# Designing a minibinder for a baseplate protein J-like domain

A proline in a loop of the target, just ahead of a strand, lies against the starting binder's second helix. The target is a bacterial baseplate protein J-like domain-containing protein, possibly just one domain of it, and the binder is a 65-residue minibinder. Nothing here is measured: every structure and every effect on binding comes from a model.

Target sequence: MANELYLGDAVRNVALGLRVEKTLASLATADMFTVTGECLITLLYGIVTGVGDGGATTIAINEKADSVPICAATTVTSDAVGEVYWVQGDPDLILNGTGQVPVLKIAALLSAFQHSPFIMDGQTGLTIELTQTGDDATHAVKWVLFYIPLEDGANIVAA

Starting binder: SSMTVKEKIKRLEELLKEFEDDPEIQMFAMIQLQILQELIEKGIEDNKKVYKRIEKFIELLEESQ

Co-folded model of the target and the binder:
């Protein structure tokens, strides 16, 4: 008999921290989350909740004030409901295009090796922004972020 | 009772092998290693609460064995 572990929410909460989500009914350029104080972001992903209209669409995620990339621009045209976008790679090595840096990735199943935690010091408030290039009006995505506050008063909320 | 950073890394690497057939635990353990790397790279060595969470993760897995 294999050694099966049923740890439930306790292990997930200790490993990932606090959860916040925001659904974008269209992937138009929008503010996703506001970060206050120093936070360790442990996981960031999106799930498609509404199919796009076929318009060519790329998306990127950035720290808005300084335009610091969190992931490279990624083509998401006509991705199906249920597709999962994972931020992966090292945010400090942001390059244009796909490759070694955080890029959105479509996956049918979660993989333990597809995410790189990063620290964001929001001070009095910094915005995580999704930017879209293209003209898709119906591509809806639910974004989920997990984080651990690193100081008193630090938090992340949907923008 | 308190583990050093090197002891945490060693134990997490061992847990990855012990739970090689559990993709969810694999993901959680890898995230802990990546958290340690990020904390060290950013010079955050004094935040006892965040390092204690990593120890708690290890304890929960060890108690389940």
């Amino acid at each position: 008999m294999a050694n099966e572990l049923y740890l439930g929410d306790a292990v997930r909460n200790v490993a990932l921290g606090l959860r916040v989500e925001k659904t974008l009914a269209s992937l138009a350029t929008a503010d996703m989350f506001t970060v206050t104080g120093e936070c360790l972001i442990t996981l960031l992903y999106g799930i498609v909740t509404g199919v796009g209209d076929g318009g060519a669409t790329t998306i990127a995620i950035n720290e808005k004030a300084d335009s610091v990339p969190i992931c490279a621009a990624t083509t998401v045209t006509s991705d199906a409901v249920g597709e999962v976008y994972w931020v992966q790679g090292d945010p400090d090595l942001i390059l244009n295009g796909t490759g070694q840096v955080p890029v959105l990735k479509i996956a049918a199943l979660l993989s333990a090796f597809q995410h790189s935690p990063f620290i964001m010091d929001g001070q009095t408030g910094l915005t995580i922004e999704l930017t879209q290039t293209g003209d898709d009006a119906t591509h809806a995505v639910k974004w989920v972020l997990f984080y651990i506050p690193l100081e008193d008063g630090a938090n992340i909320v949907a923008a | 009772s308190s583990m050093t950073v090197k002891e945490k890394i060693k134990r997490l690497e061992e847990l990855l092998k012990e739970f090689e057939d559990d993709p969810e635990i694999q993901m959680f353990a890898m995230i802990q290693l990546q958290i340690l790397q990020e904390l060290i790279e950013k010079g955050i060595e004094d935040n006892k609460k965040v390092y204690k969470r990593i120890e708690k993760f290890i304890e929960l897995l060890e108690e389940s064995q």

Binder helix 2 stretches from the target's helical patch at V11–L16 to that proline, P117, and the strand residues F118 and I119. Binder helix 3 touches the same patch and reaches target I148 and L150. Each step places mutations in the parent sequence, meaning the best binder so far, and is compared with it.

## Step 1: Q34N, I35L, K42A, L60I

Problem: Do these mutations improve complementarity with the target?

Solution: No, predicted binding worsens greatly, so the parent sequence stays. In the parent, binder Q34 hydrogen-bonds to the target's H115 backbone, while I35, K42 and L60 touch target P117, I119 and V11, respectively. The shorter asparagine may miss that backbone, but no reliable pose emerges to check.

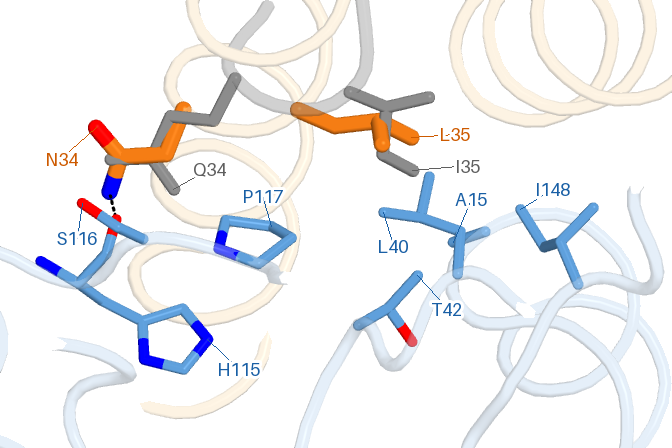
Q34N and I35L near target L40, H115 and P117, with old side chains gray, new ones orange and target residues blue. Only one of the repeated predictions is pictured each time, with dashes for its possible hydrogen bonds; the text goes by what most predictions agree on, which may be fewer bonds.

## Step 2: I25V, M27F, E38Q, Q65K

Problem: Does this set make the binder stick better?

Solution: No, it makes predicted binding worse. On binder helix 2, F27 trades target L110 for L43, I106 and F113. Q38 gives up glutamate's contacts with target F118 and I119 for a hydrogen bond to the P117 backbone. Leaving that strand may outweigh the gains. Binder V25 and K65 make no lasting contact.

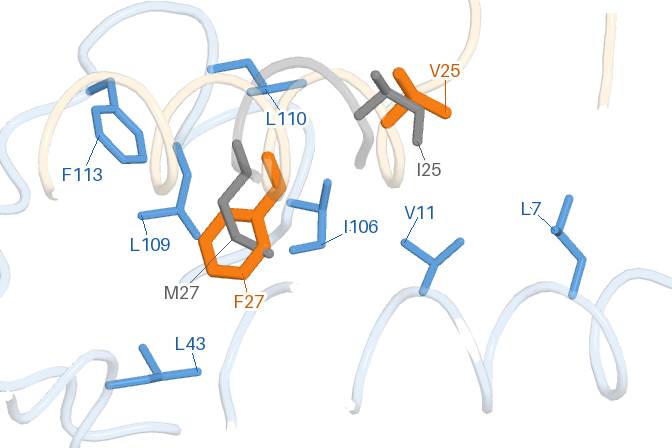
M27F and I25V with target V11, L43, I106, L110 and F113.

## Step 3: F19W, I35N, E38N

Problem: How does this trio look for binding?

Solution: Poor; modelled binding deteriorates sharply. Binder N35 keeps target L40 but loses P117, and N38 leaves F118 and I119 for the P117 backbone. Short polar side chains probably cover this hydrophobic surface badly. Binder position 19, on helix 1, stays off the interface.

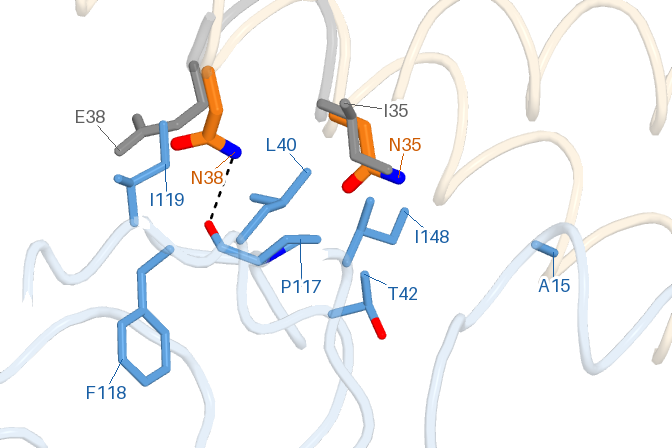
E38N and I35N with target L40, P117, F118 and I119.

## Step 4: P23G, M30N, E38L, K49R

Problem: Is this variant expected to keep, gain or lose binding?

Solution: It is likely to gain binding, and it becomes the parent sequence. Binder L38 drops glutamate's backbone hydrogen bond but still covers target F118 and I119, now with a fitting nonpolar side chain. On helix 3, lysine only grazes target D152, whereas R49 forms a salt bridge with it and lies along L150 and E151. Binder G23 brushes target L110, and N30 lets go of F113. L38 and R49 are plausible contributors, though neither is tested alone.

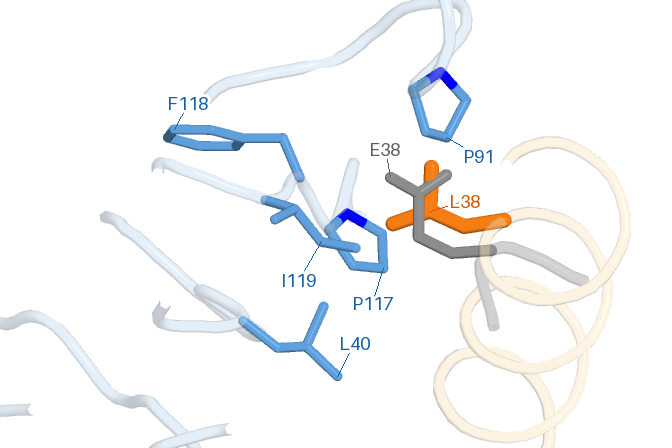
E38L with target L40, P117, F118 and I119.

## Step 5: F28M, Q32N, E41K

Problem: Do these helix 2 mutations improve the fit?

Solution: No, computed binding falls steeply. In the parent, binder F28 rests against target V11, R12, A15 and L16, Q32 hydrogen-bonds to the A15 backbone, and E41 has no stable partner. Changing both residues on this patch may loosen it, although the variant's placement is too uncertain to tell.

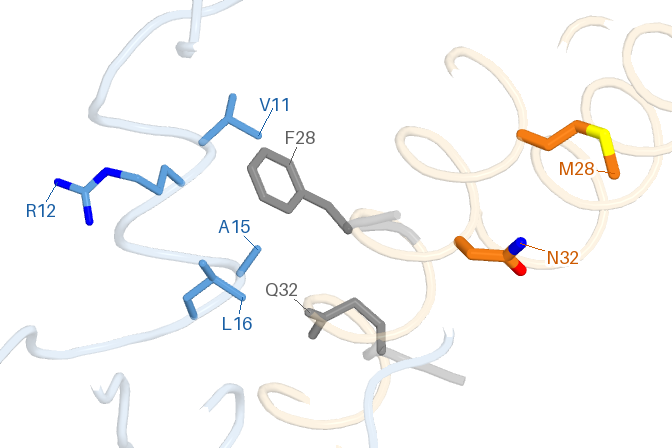
F28M and Q32N overlaid on the parent's pose, with target V11, R12, A15 and L16.

## Step 6: M27T, Q34T, E41H, K42V

Problem: Would these substitutions help the binder hold on?

Solution: No, they make predicted binding much worse. The parent's M27 touches target F113, and its Q34 reaches H115 and P117. Threonine is shorter, and it and valine are β-branched residues that suit helices poorly. Without a trustworthy pose, both explanations remain guesses.

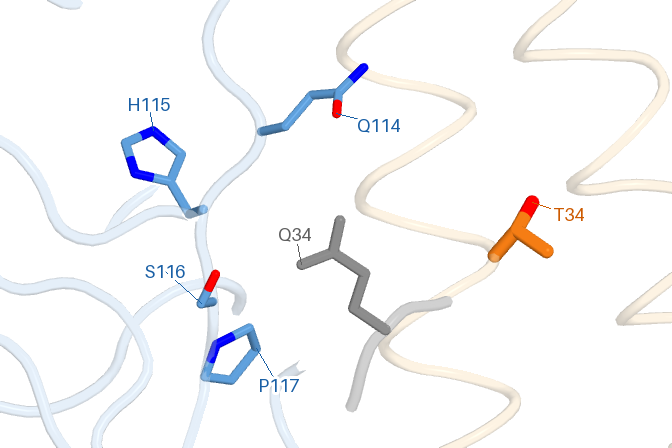
Q34T overlaid on the parent's pose, with target H115, S116 and P117.

## Step 7: F19E, M27S, R49I

Problem: What is the outlook for this combination?

Solution: Poor; expected binding drops a long way. Binder I49 cannot form arginine's salt bridge with target D152 and only skims I148 and P149. Binder S27 scarcely reaches target F113, and E19 stays off the interface. Lost charge pairing and thinner packing could both matter.

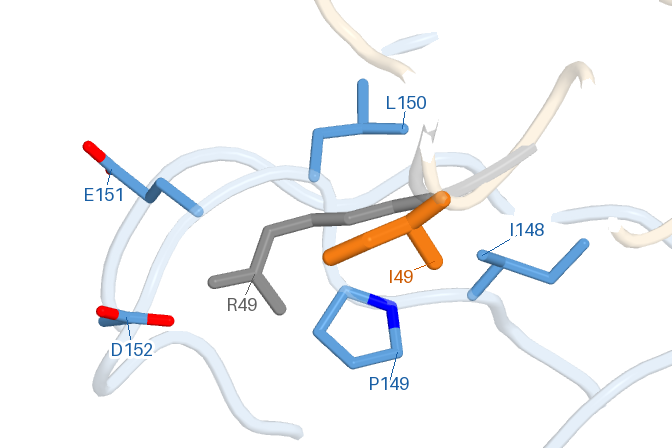
R49I with target I148, P149, L150 and D152.

## Step 8: I25L, L38F, R53Q, L60I

Problem: Should this variant keep, gain or lose binding?

Solution: It is likely to lose a great deal. Phenylalanine may be too bulky where binder L38 meets target F118 and I119. On helix 3, glutamine may fall short of R53's partners, the target's N13 backbone and I148. The model finds no dependable arrangement to confirm either idea.

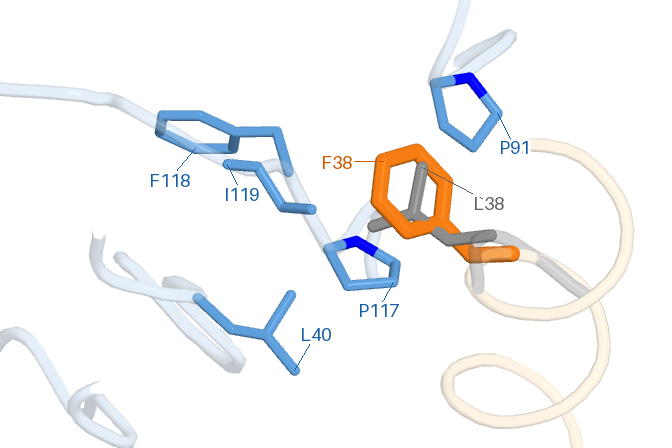
L38F with target L40, P117, F118 and I119.

## Step 9: I25N, R49H, L60F

Problem: Do these mutations make the surfaces more complementary?

Solution: No, predicted binding worsens markedly. Binder H49 touches target P149 and hydrogen-bonds to D152, but the salt bridge disappears; a mostly neutral histidine probably replaces arginine poorly. Binder F60 keeps target V11 and V14 while losing A10, and N25 just grazes Y6.

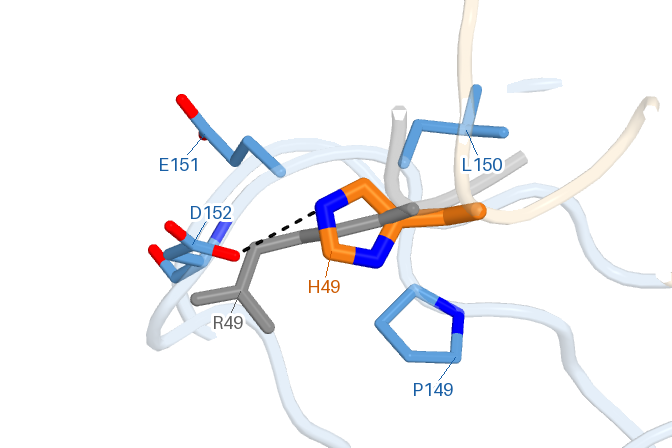
R49H with target P149, L150, E151 and D152.

## Step 10: D22H, M27D, F28L

Problem: Does this set give the binder a firmer grip?

Solution: No, modelled binding is far worse, and no clear pose forms. Aspartate puts a charge where binder M27 meets target F113, which is plausibly costly. Binder position 28 also shrinks and loop position 22 changes, so the cause is unresolved.

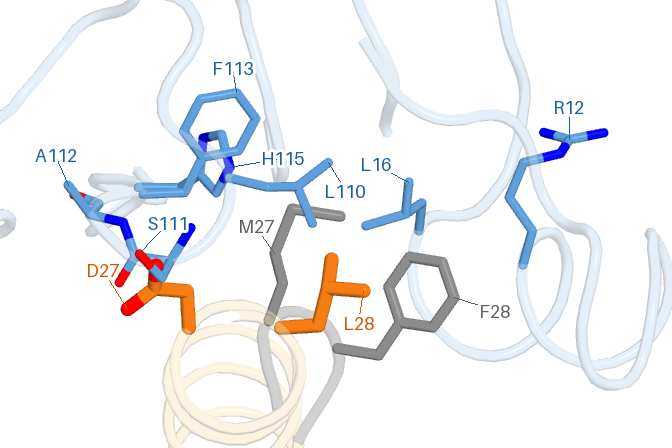
F28L and M27D overlaid on the parent's pose, with target R12, L16, F113 and H115.

## Step 11: F19Y, F28Y, N47P, R53H

Problem: How do these replacements look for binding?

Solution: Poor; computed binding deteriorates badly. Binder Y28 keeps phenylalanine's partners, but loop residue P47 loses asparagine's hydrogen bond to the target's L150 backbone. Binder H53 bonds to the backbone of target V14 instead of N13, and R49 no longer nestles against D152. The damage may center on the binder's loop and helix 3.

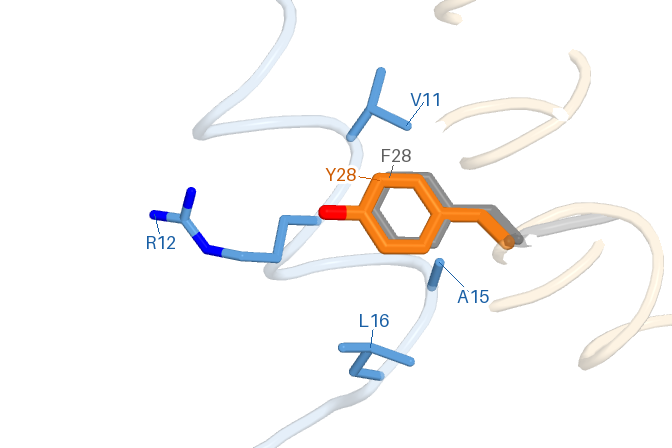
F28Y with target V11, R12, A15 and L16.

## Step 12: F28L, I35L, E41Q, K42S

Problem: Is binding expected to hold, rise or fall?

Solution: It is likely to fall heavily. The parent's F28 covers the target's helical patch and its I35 sits against L40 and P117, while E41 and K42 make little contact. Reshaping both hydrophobic residues may spoil the fit, but the pose is unresolved.

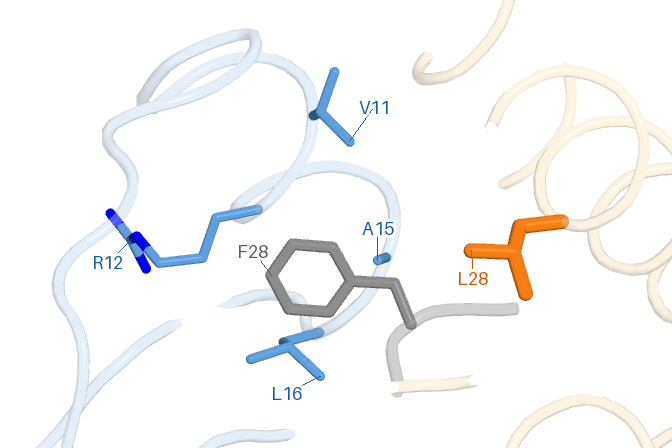
F28L overlaid on the parent's pose, with target V11, R12, A15 and L16.

## Step 13: E24S, F28V, Q32M

Problem: Do these mutations improve interface complementarity?

Solution: No, predicted binding is much poorer. Binder V28 keeps target V11 and A15 but loses R12 and L16, suggesting that valine is too short. Binder M32 touches A15 but cannot make glutamine's hydrogen bond. On helix 3, F57 slips off target A15 and L60 off V11.

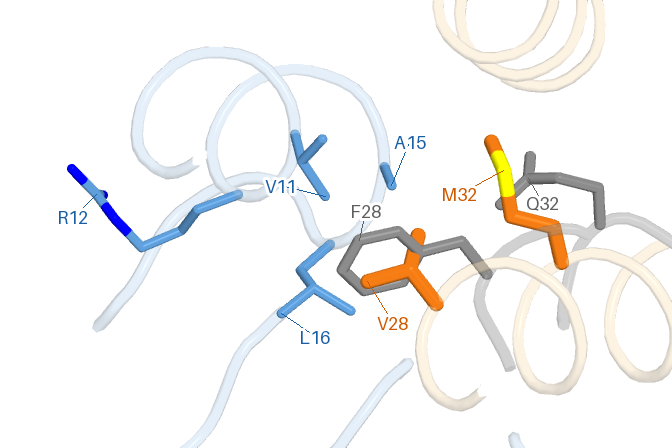
F28V and Q32M with target V11, R12, A15 and L16.

## Step 14: E24R, Q32M, V50K

Problem: Will this variant cling more tightly?

Solution: No, its expected binding is far weaker. Methionine removes the side chain that hydrogen-bonds to target A15, and lysine brings charge to where binder V50 meets target L150. Either could hurt, though no credible complex shows the new contacts.

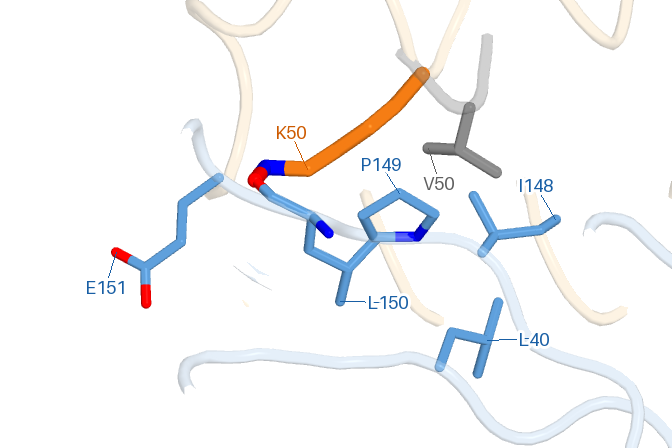
V50K with target L40, I148 and L150.

## Step 15: E24M, M27Q, F28W, N47I

Problem: What are the prospects for this set?

Solution: Poor; modelled binding declines severely. Tryptophan may crowd the target's V11–L16 patch, and isoleucine lacks the amide of binder N47, which bonds to target L150. The binder cannot be placed reliably, so these are inferences from the parent.

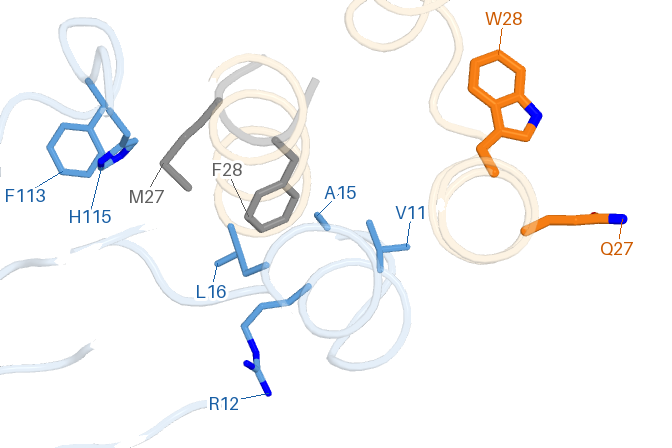
F28W and M27Q overlaid on the parent's pose, with target V11, R12, L16 and F113.

## Step 16: Q26T, L39M, R49K, K56R

Problem: Do these mutations preserve, strengthen or weaken binding?

Solution: They are likely to weaken it greatly. Binder K49 only brushes target D152, losing arginine's salt bridge and its contacts with L150 and E151, so positive charge alone seems insufficient. Binder R56 keeps target V14, while T26 and M39 stay off the interface. A new hydrogen bond from binder Q34 to target S116 does not compensate.

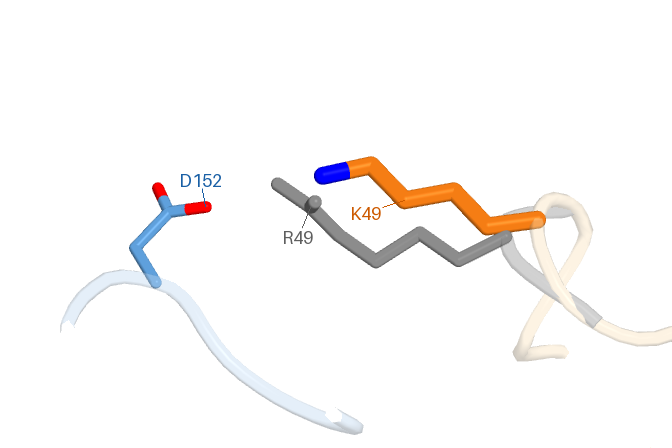
R49K beside target D152, with the old binder overlaid on the new pose.

## Step 17: G23E, Q32K, F57I

Problem: Does this trio match the target's surface better?

Solution: No, predicted binding worsens substantially, leaving no settled pose. The parent's F57, on helix 3, covers target V11 and A15, where isoleucine may leave a gap. Lysine may also be a poor substitute for binder Q32 at the A15 backbone.

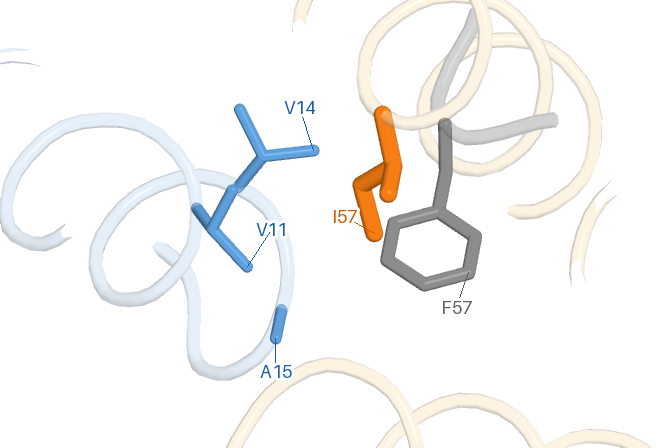
F57I with target V11, V14 and A15.

## Step 18: E18D, F28L, L60I

Problem: Do these mutations make the binder stick better?

Solution: Yes, they improve predicted binding and are kept. Binder L28 retains phenylalanine's contacts with target V11, R12, A15 and L16, and binder E24 gains a salt bridge with R12, perhaps because leucine leaves more room. Binder I60 keeps target V11 but loses A10 and V14; D18, on helix 1, stays off the interface. No single mutation can be credited. F28L and L60I also appear in earlier losing sets, so their companions evidently matter.

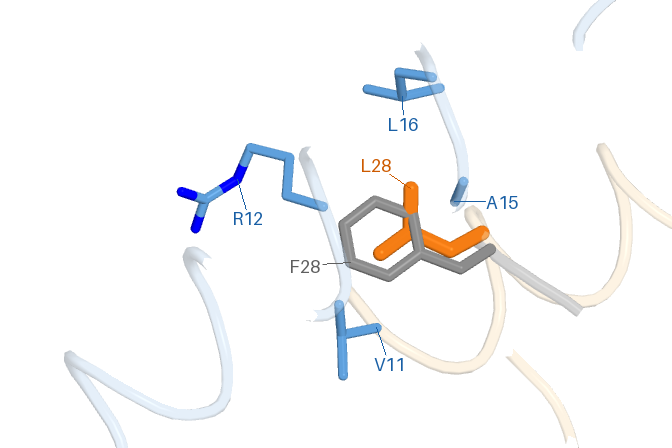
F28L with target V11, R12, A15 and L16.

## The resulting design

The best design overall comes from step 18 and carries E18D, P23G, F28L, M30N, E38L, K49R and L60I. It is predicted to bind better than the start, with a confidently modelled interface.

Final binder: SSMTVKEKIKRLEELLKDFEDDGEIQMLANIQLQILQLLIEKGIEDNKRVYKRIEKFIEILEESQ

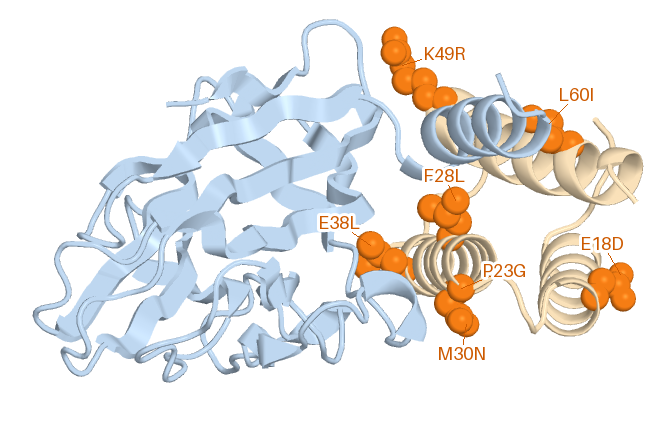
The final complex, with the target pale blue, the binder pale orange and side chains that differ from the start as orange spheres.

## What this target wants

The predictions favor hydrophobic cover in two places. The target's V11–L16 patch takes leucine or phenylalanine at binder position 28, supported by F57 and an aliphatic residue at 60. Target L40, P117, F118 and I119 take binder I35 and L38. Nearby, binder M27 lies against target L110 and H115.

Polar binder residues secure the edges. Q32, Q34, N47 and R53 hydrogen-bond to the target backbone at A15, H115, L150 and N13/V14, respectively. Binder R49 pairs with target D152, and binder E24 with target R12.

The predictions argue against short polar residues at binder positions 27, 35 and 38, very small or very large ones at 28, and replacing R49 or the backbone-bonding residues. Binder E41 remains close to the like charges of target D90 and D92, though every set that replaces it fares much worse. Because mutations always come in groups, each preference is an inference.